The starting design is a helical minibinder of 83 residues, aimed at a C-GCAxxG-C-C family protein from Fusobacterium sp.

Target sequence: MNVKQEVQEVSVKKVIKDAEDLFGGFYCSEAVVSSIRSNFELDIPEEVIKMASGFPVGIGGAKCLCGAVSGGVLALGIFFGRSTPNDPKVKKLMELTKELHDWFKVANGKNSLCCRVLTREFDMIKAEHKEQCTLFTGLVAGKVAEIIIRELNLKNLDN

Starting design: SAEREEKREGIRILIDFFAFRGRFDARRALRYVRRYGDDPETFAILRAAIDELEREARRRGDPDGRRALRFLADLRRRADAAD

Co-folded model of the target and the binder:
Amino acid sequence: MNVKQEVQEVSVKKVIKDAEDLFGGFYCSEAVVSSIRSNFELDIPEEVIKMASGFPVGIGGAKCLCGAVSGGVLALGIFFGRSTPNDPKVKKLMELTKELHDWFKVANGKNSLCCRVLTREFDMIKAEHKEQCTLFTGLVAGKVAEIIIRELNLKNLDN
Amino acid sequence: SAEREEKREGIRILIDFFAFRGRFDARRALRYVRRYGDDPETFAILRAAIDELEREARRRGDPDGRRALRFLADLRRRADAAD
């Protein structure tokens, strides 16, 4: 049964906390998508989280694209993507995903999206690796939530 | 320079996240700031970001603002000790 009334207010702090708490049982990409799905009360199947399961550890362990960012791209796609060929609305999505991409490079101190670069210093210490992934999961989930709130003219409950 | 502006922006993003939205303590927060550099310029940028965010936290006048002020004070002390 679908929810009759759309969400009008969302807490970015709660999105961040939920994503950070889900990380561990989920990888970062799954945690971001799951937190966005639940906090925006999206009426979409839980199976959408499966679409995020291949991105962790830089796409299946290849240590390339950060899984948190990949999850953020998927989450934005839920709101702003197209399912019809040639639909021009994809132009907006690409602007938003580039915003997330550029923002994350600046925010991580390494100016990179690549897990190989982002984890180089922590290869030998699992606790610090987990700490960084938790941070990136929260950073991306929060930024994605802020973008969605802005684009849909919703209210952030934390303000 | 473009590099300096990027550093300033990145440090501002991280400290805002730690102070208002995340849960990392000041010790861990400083570790991530030092990724931008372990030099006087980086510490000066950090202190400027702390000053700006302290003003924002005071304007809130609520429990979140007070918690942010405690975090920022701790971060400043640690930055001064590391510089």

The binder's first helix lays Ile13 and Leu14 against the target's Ala107, and Phe17 against its Ile16, Leu135, Gly138 and Leu139. On the second helix, Tyr32 rests on target Leu135, while Arg35 and Tyr36 grip the loop around target Gly109. Between these helices, binder Arg23 forms salt bridges with target Glu20 and Asp21. All structures and binding outcomes here come from computer prediction, not measurement.

## Mutant 1

What does L14V+F17L+Y32H do to the starting design?

Prediction: It scores far below the start, with no reliable pose. Smaller side chains may leave gaps against target Ala107, Leu135 and Leu139, though no single edit can be blamed.

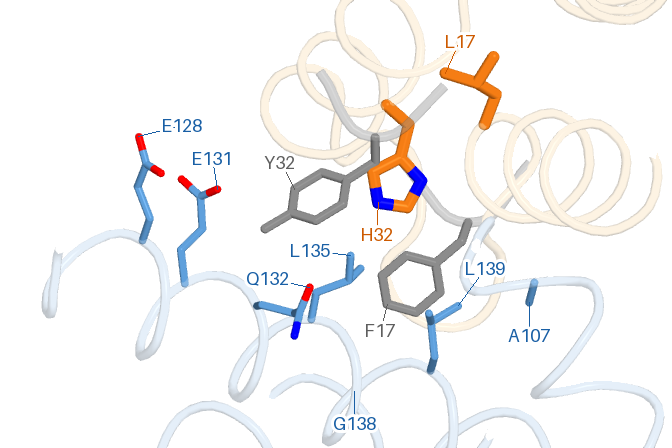
F17L and Y32H overlaid on the earlier pose near target Gln132, Leu135 and Leu139, with old side chains gray, new ones orange and target residues blue. The close-ups each come from a single predicted structure, whose polar contacts are dashed; the text goes by what most predictions agree on, which may be fewer bonds.

## Mutant 2

How does E9R+I13S+F24G+R35Y fare?

Prediction: It underperforms badly in silico, and its placement is uncertain. The edits remove hydrophobic side chains facing target Trp103 and Leu135, plus a salt bridge to target Glu121; any of these could matter.

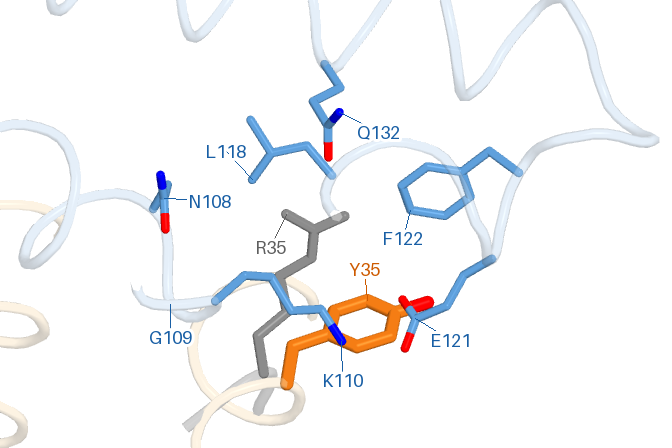
R35Y overlaid on the earlier pose near target Asn108, Lys110 and Glu121.

## Mutant 3

What follows from I13T+R35N+Y36F+F43L?

Prediction: Binding is predicted to weaken. Binder Asn35 loses the bridge to target Glu121, and Phe36 lacks the hydroxyl that bonded to the target's backbone. The pose shifts, taking binder Phe17 and Phe18 off target Leu135.

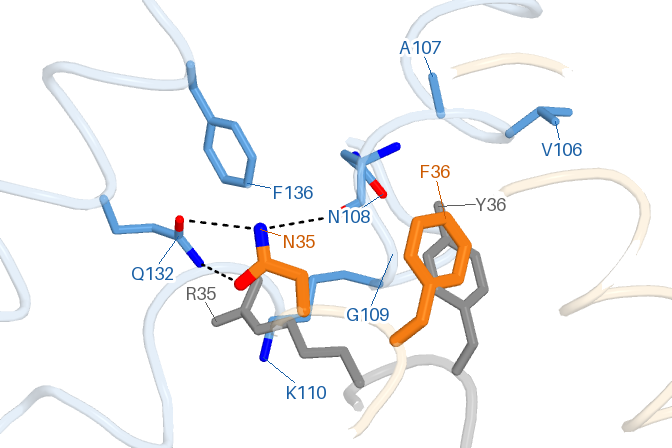
R35N and Y36F beside target Ala107, Asn108 and Gly109.

## Mutant 4

Does Y32R alter the picture?

Prediction: It scores about level with the start, which is retained. Arginine still lies on target Leu135 and hydrogen-bonds to Gln132, suggesting that a long side chain can stand in for the ring.

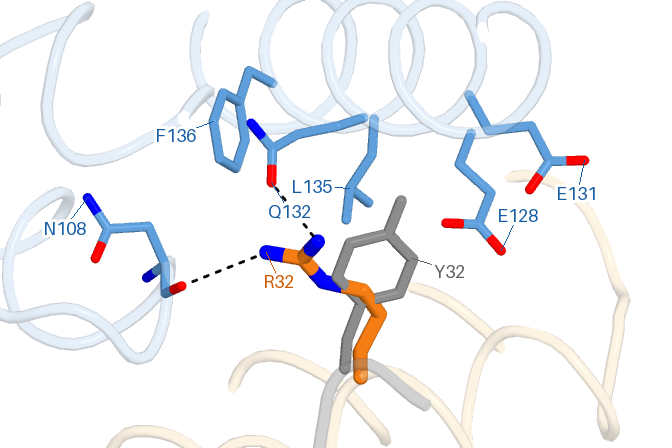
Y32R near target Glu131, Gln132 and Leu135.

## Mutant 5

Where does E3R+F24S+R28Q+R35N land?

Prediction: It comes out ahead and becomes the best design so far. Binder Gln28 trades a salt bridge with target Glu131 for a bond to its backbone, and Arg3 and Ser24 make no lasting contact. Asn35 gives up several bonds but no longer puts a positive charge beside target Lys110, while binder Tyr32 gains packing on target Phe136. Either of those last two changes might help.

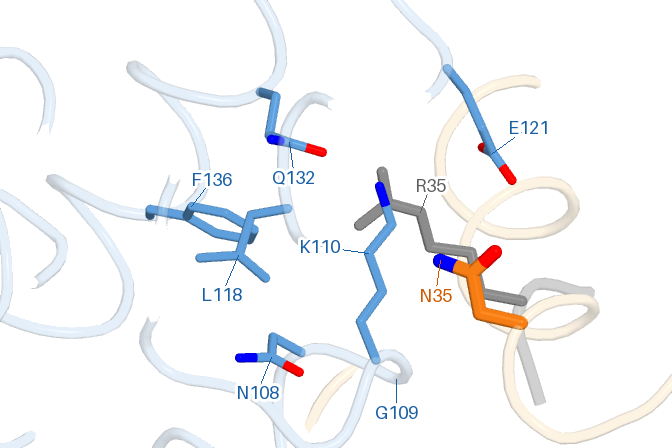
R35N near target Gly109, Lys110 and Glu121.

## Mutant 6

What happens with L14A+R23G+R60K?

Prediction: It falls far below mutant 5, without a dependable pose. Glycine cannot bridge to target Glu20 and Asp21, and alanine offers target Ala107 less surface. These seem likelier causes than the edit at binder position 60, off the interface.

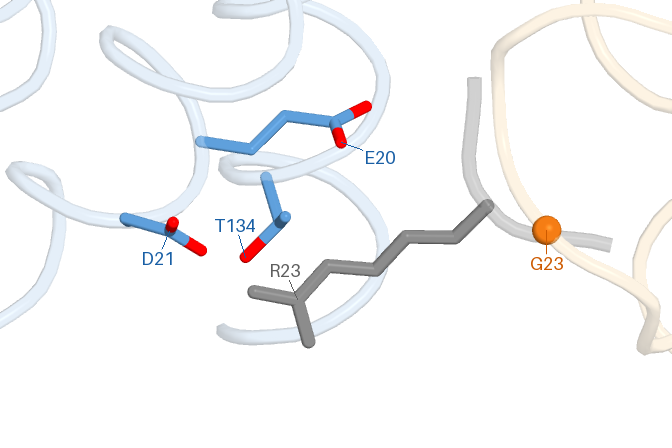
R23G overlaid on the earlier pose near target Glu20, Asp21 and Thr134.

## Mutant 7

How does E6R+F17H+Y36L compare?

Prediction: It is predicted to boost binding, and all three edits carry forward. Binder His17 keeps phenylalanine's packing and adds a hydrogen bond to target Glu20, plausibly suiting a greasy patch with an acidic rim. Leu36 swaps backbone bonds for packing on target Gly109 and Lys110, while Arg6 only grazes the target. Their separate effects are unknown.

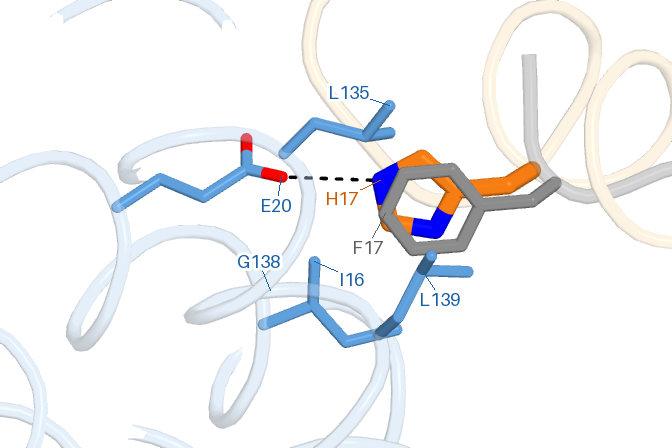
F17H among target Ile16, Glu20, Leu135 and Leu139.

## Mutant 8

What is the effect of P63E?

Prediction: It outperforms mutant 7 in silico and is now the best design so far. Neither residue keeps contact with the target, so contacts do not explain this. An effect on the binder's fourth helix, where it sits, is possible.

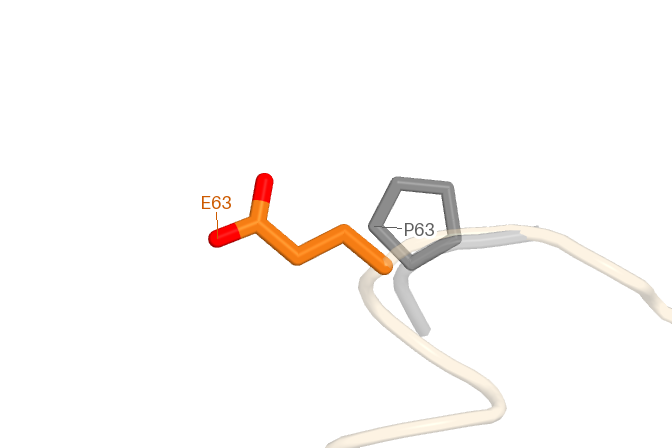
P63E, with no target residue close enough to draw.

## Mutant 9

What does H17Y bring?

Prediction: It is predicted to weaken binding sharply. Tyrosine touches the same target residues, Glu20 included, so its contacts offer little explanation. Being larger than histidine or phenylalanine, it may strain the fit; binder Arg23 and Tyr32 both change their bonding.

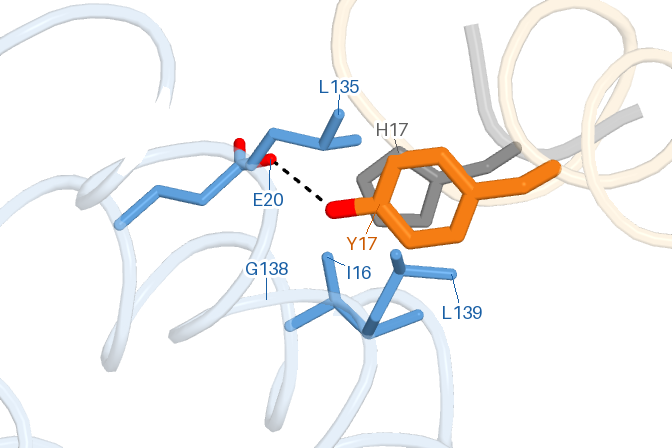
H17Y among target Ile16, Glu20, Leu135 and Leu139.

## Mutant 10

How does R23V+N35R+L36Y+D74E perform?

Prediction: It scores below mutant 8. Binder Arg35 and Tyr36 regain bonds around the target's Gly109 loop, but Arg35 again sits near the like-charged Lys110. Val23 loses the bridge to target Asp21, and His17 leaves target Leu135. These costs may outweigh the restored bonds.

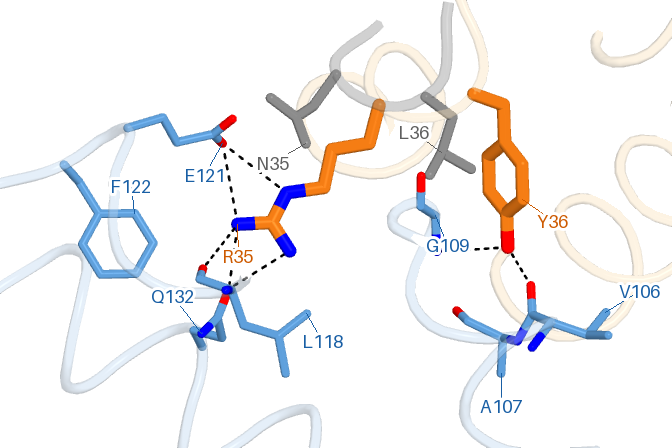
N35R and L36Y near target Gly109 and Glu121, with the old binder overlaid on the new pose.

## Mutant 11

Does D25N make a difference?

Prediction: Predicted binding is essentially unchanged, and mutant 8 stays. Asparagine removes a negative charge from the binder's loop near target Glu131 but hardly touches it, so that repulsion was probably minor.

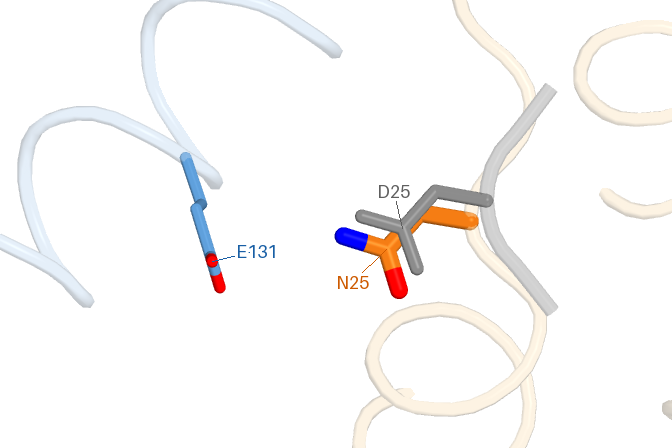
D25N beside target Glu131.

## Mutant 12

What comes of E9R+Q28R+L36Y+P40A?

Prediction: It comes out behind the best design so far. Binder Arg28 bridges to target Glu131, but Arg27 loses its own bridge there, perhaps cancelling the gain. Arg9 still rests on target Val106. Tyr36 recovers its backbone bonds while, as in mutant 10, binder Leu14 loses touch with target Ala107.

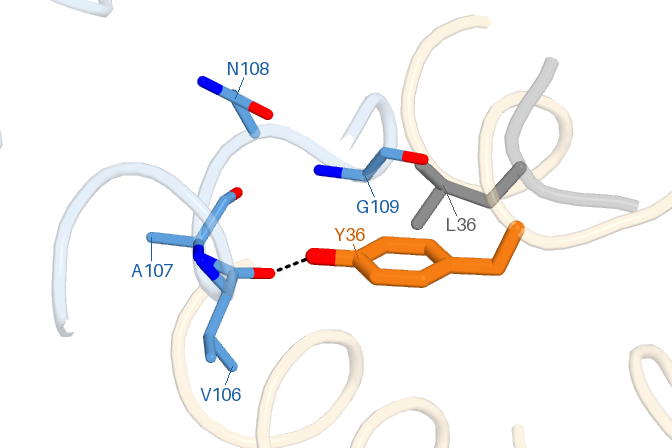
L36Y near target Val106, Ala107 and Gly109, with the old binder overlaid on the new pose.

## Mutant 13

How about G22N?

Prediction: This edit is predicted to diminish binding. The added side chain only brushes the target, yet binder His17 loses its bond to target Glu20 and its packing on Leu135 and Gly138. Glycine may allow a loop shape that keeps His17 seated.

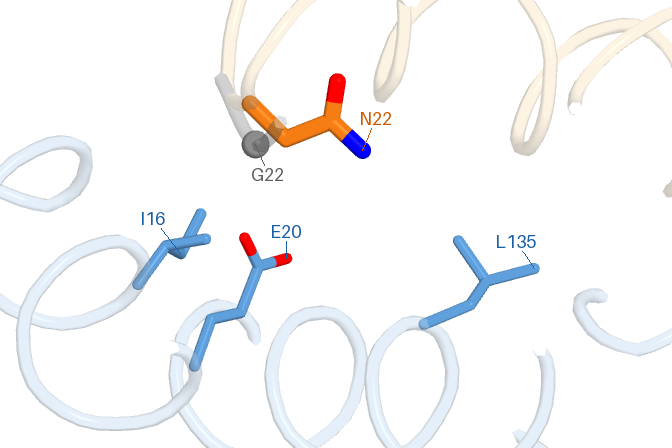
G22N near target Ile16, Glu20 and Leu135.

## Mutant 14

Where does R23S+Y32F+L36W stand?

Prediction: It scores far below mutant 8. Binder Ser23 gives up the bonds to target Glu20 and Asp21, and Phe32 loses a bond to target Asn108's backbone and packing on Phe136. Bulky Trp36 moves from target Lys110 toward Ala107, which binder Leu14 leaves. The losses may be cumulative.

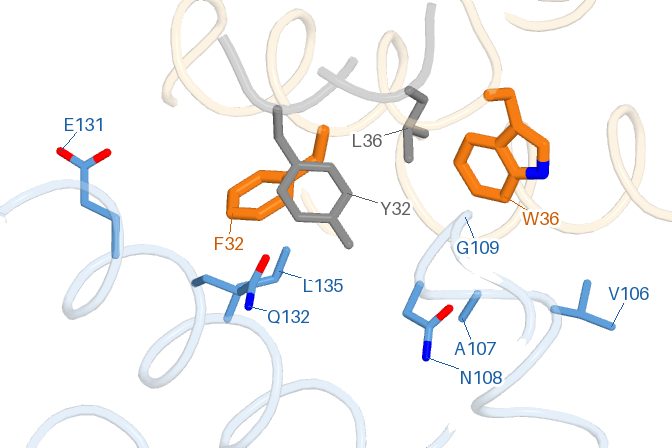
Y32F and L36W near target Asn108, Gly109 and Leu135.

## Mutant 15

What does E9K+I13K+F18Y+R21L do?

Prediction: It underperforms heavily in silico, yielding no trustworthy pose. Lysine brings charge to the binder's hydrophobic contact with target Trp103, and Leu21 cannot bridge to target Glu146. Both are plausible causes, neither tested alone.

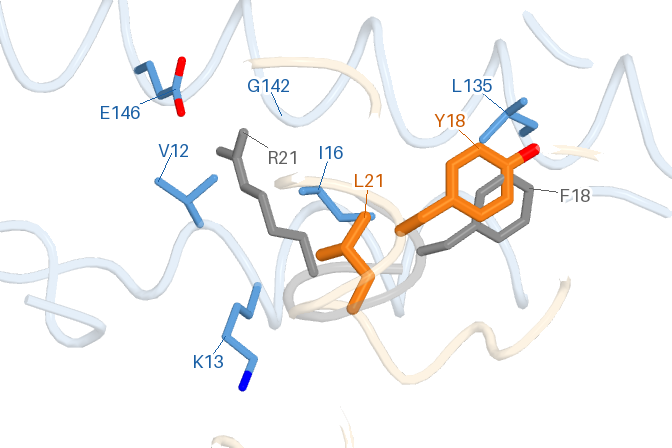
R21L and F18Y near target Ile16, Leu135 and Glu146.

## Mutant 16

How does I13S+R21P+R23Q+R31K turn out?

Prediction: It finishes far behind, with no convincing placement. Serine shrinks the binder's contact with target Trp103, the charges paired with target Glu146 and Asp21 disappear, and proline may distort the first helix's end.

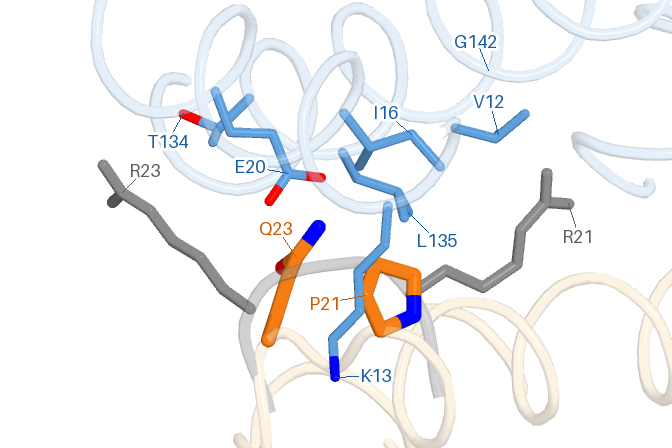
R23Q and R21P overlaid on the earlier pose near target Ile16 and Glu20.

## Mutant 17

What happens with H17F+Q28R+L36Y?

Prediction: Binding is predicted to weaken greatly, and no reliable pose emerges. Phe17 cannot hydrogen-bond to target Glu20, and binder Arg28 and Tyr36 both appeared in mutant 12. Yet all three sat at the starting interface, so their fit seems to depend on the other edits.

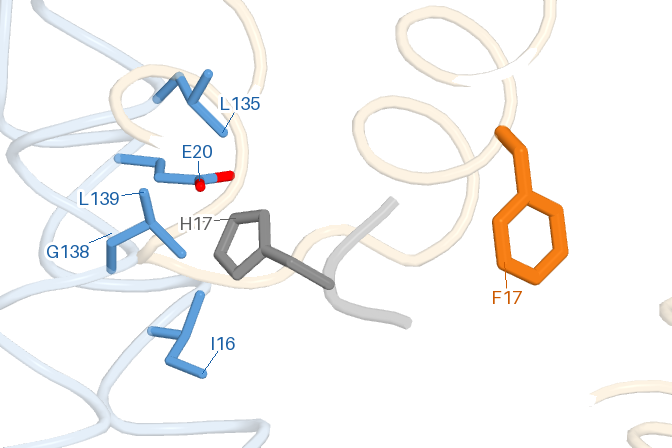
H17F overlaid on the earlier pose near target Ile16, Glu20 and Leu135.

## The resulting design

Mutant 8 is the overall best, carrying E3R+E6R+F17H+F24S+R28Q+R35N+Y36L+P63E. It scores far above the start, with a confidently predicted interface.

Final design: SARRERKREGIRILIDHFAFRGRSDARQALRYVRNLGDDPETFAILRAAIDELEREARRRGDEDGRRALRFLADLRRRADAAD

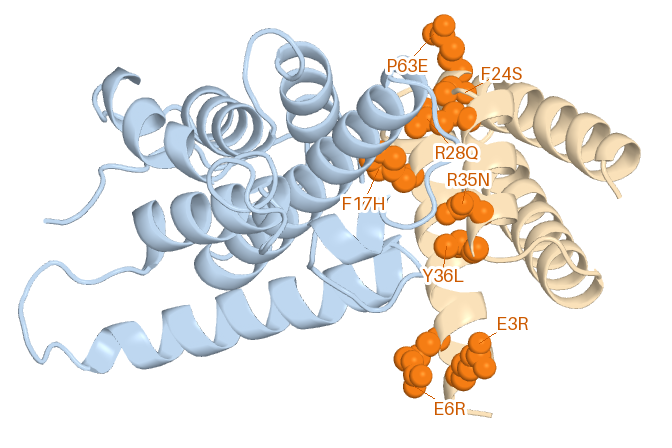
The final complex, with the target pale blue, the binder pale orange and side chains that differ from the start as orange spheres.

## What this target wants

The predictions favor a hydrophobic center with polar edges. Binder Ile13 and Leu14 cover target Ala107, with Ile13 also on Trp103, while Phe18 and Tyr32 cover target Leu135; arginine is tolerated at 32. At binder position 17 they favor histidine, which packs while bonding to target Glu20, and glycine is preferred at 22.

Around the edge, binder Arg21, Arg23, Arg27 and Arg31 pair with the target's Glu146, Asp21, Glu131 and Glu128. The favored combination also has Gln28 by target Glu131, Asn35 and Leu36 by target Lys110, and Glu63 away from the interface, though only the last was tested alone.

The clearest edits to avoid are H17Y and G22N. Mutants that shrink Leu14, replace Ile13 or Arg23, or return a ring to position 36 are also disfavored, although those edits always came with others.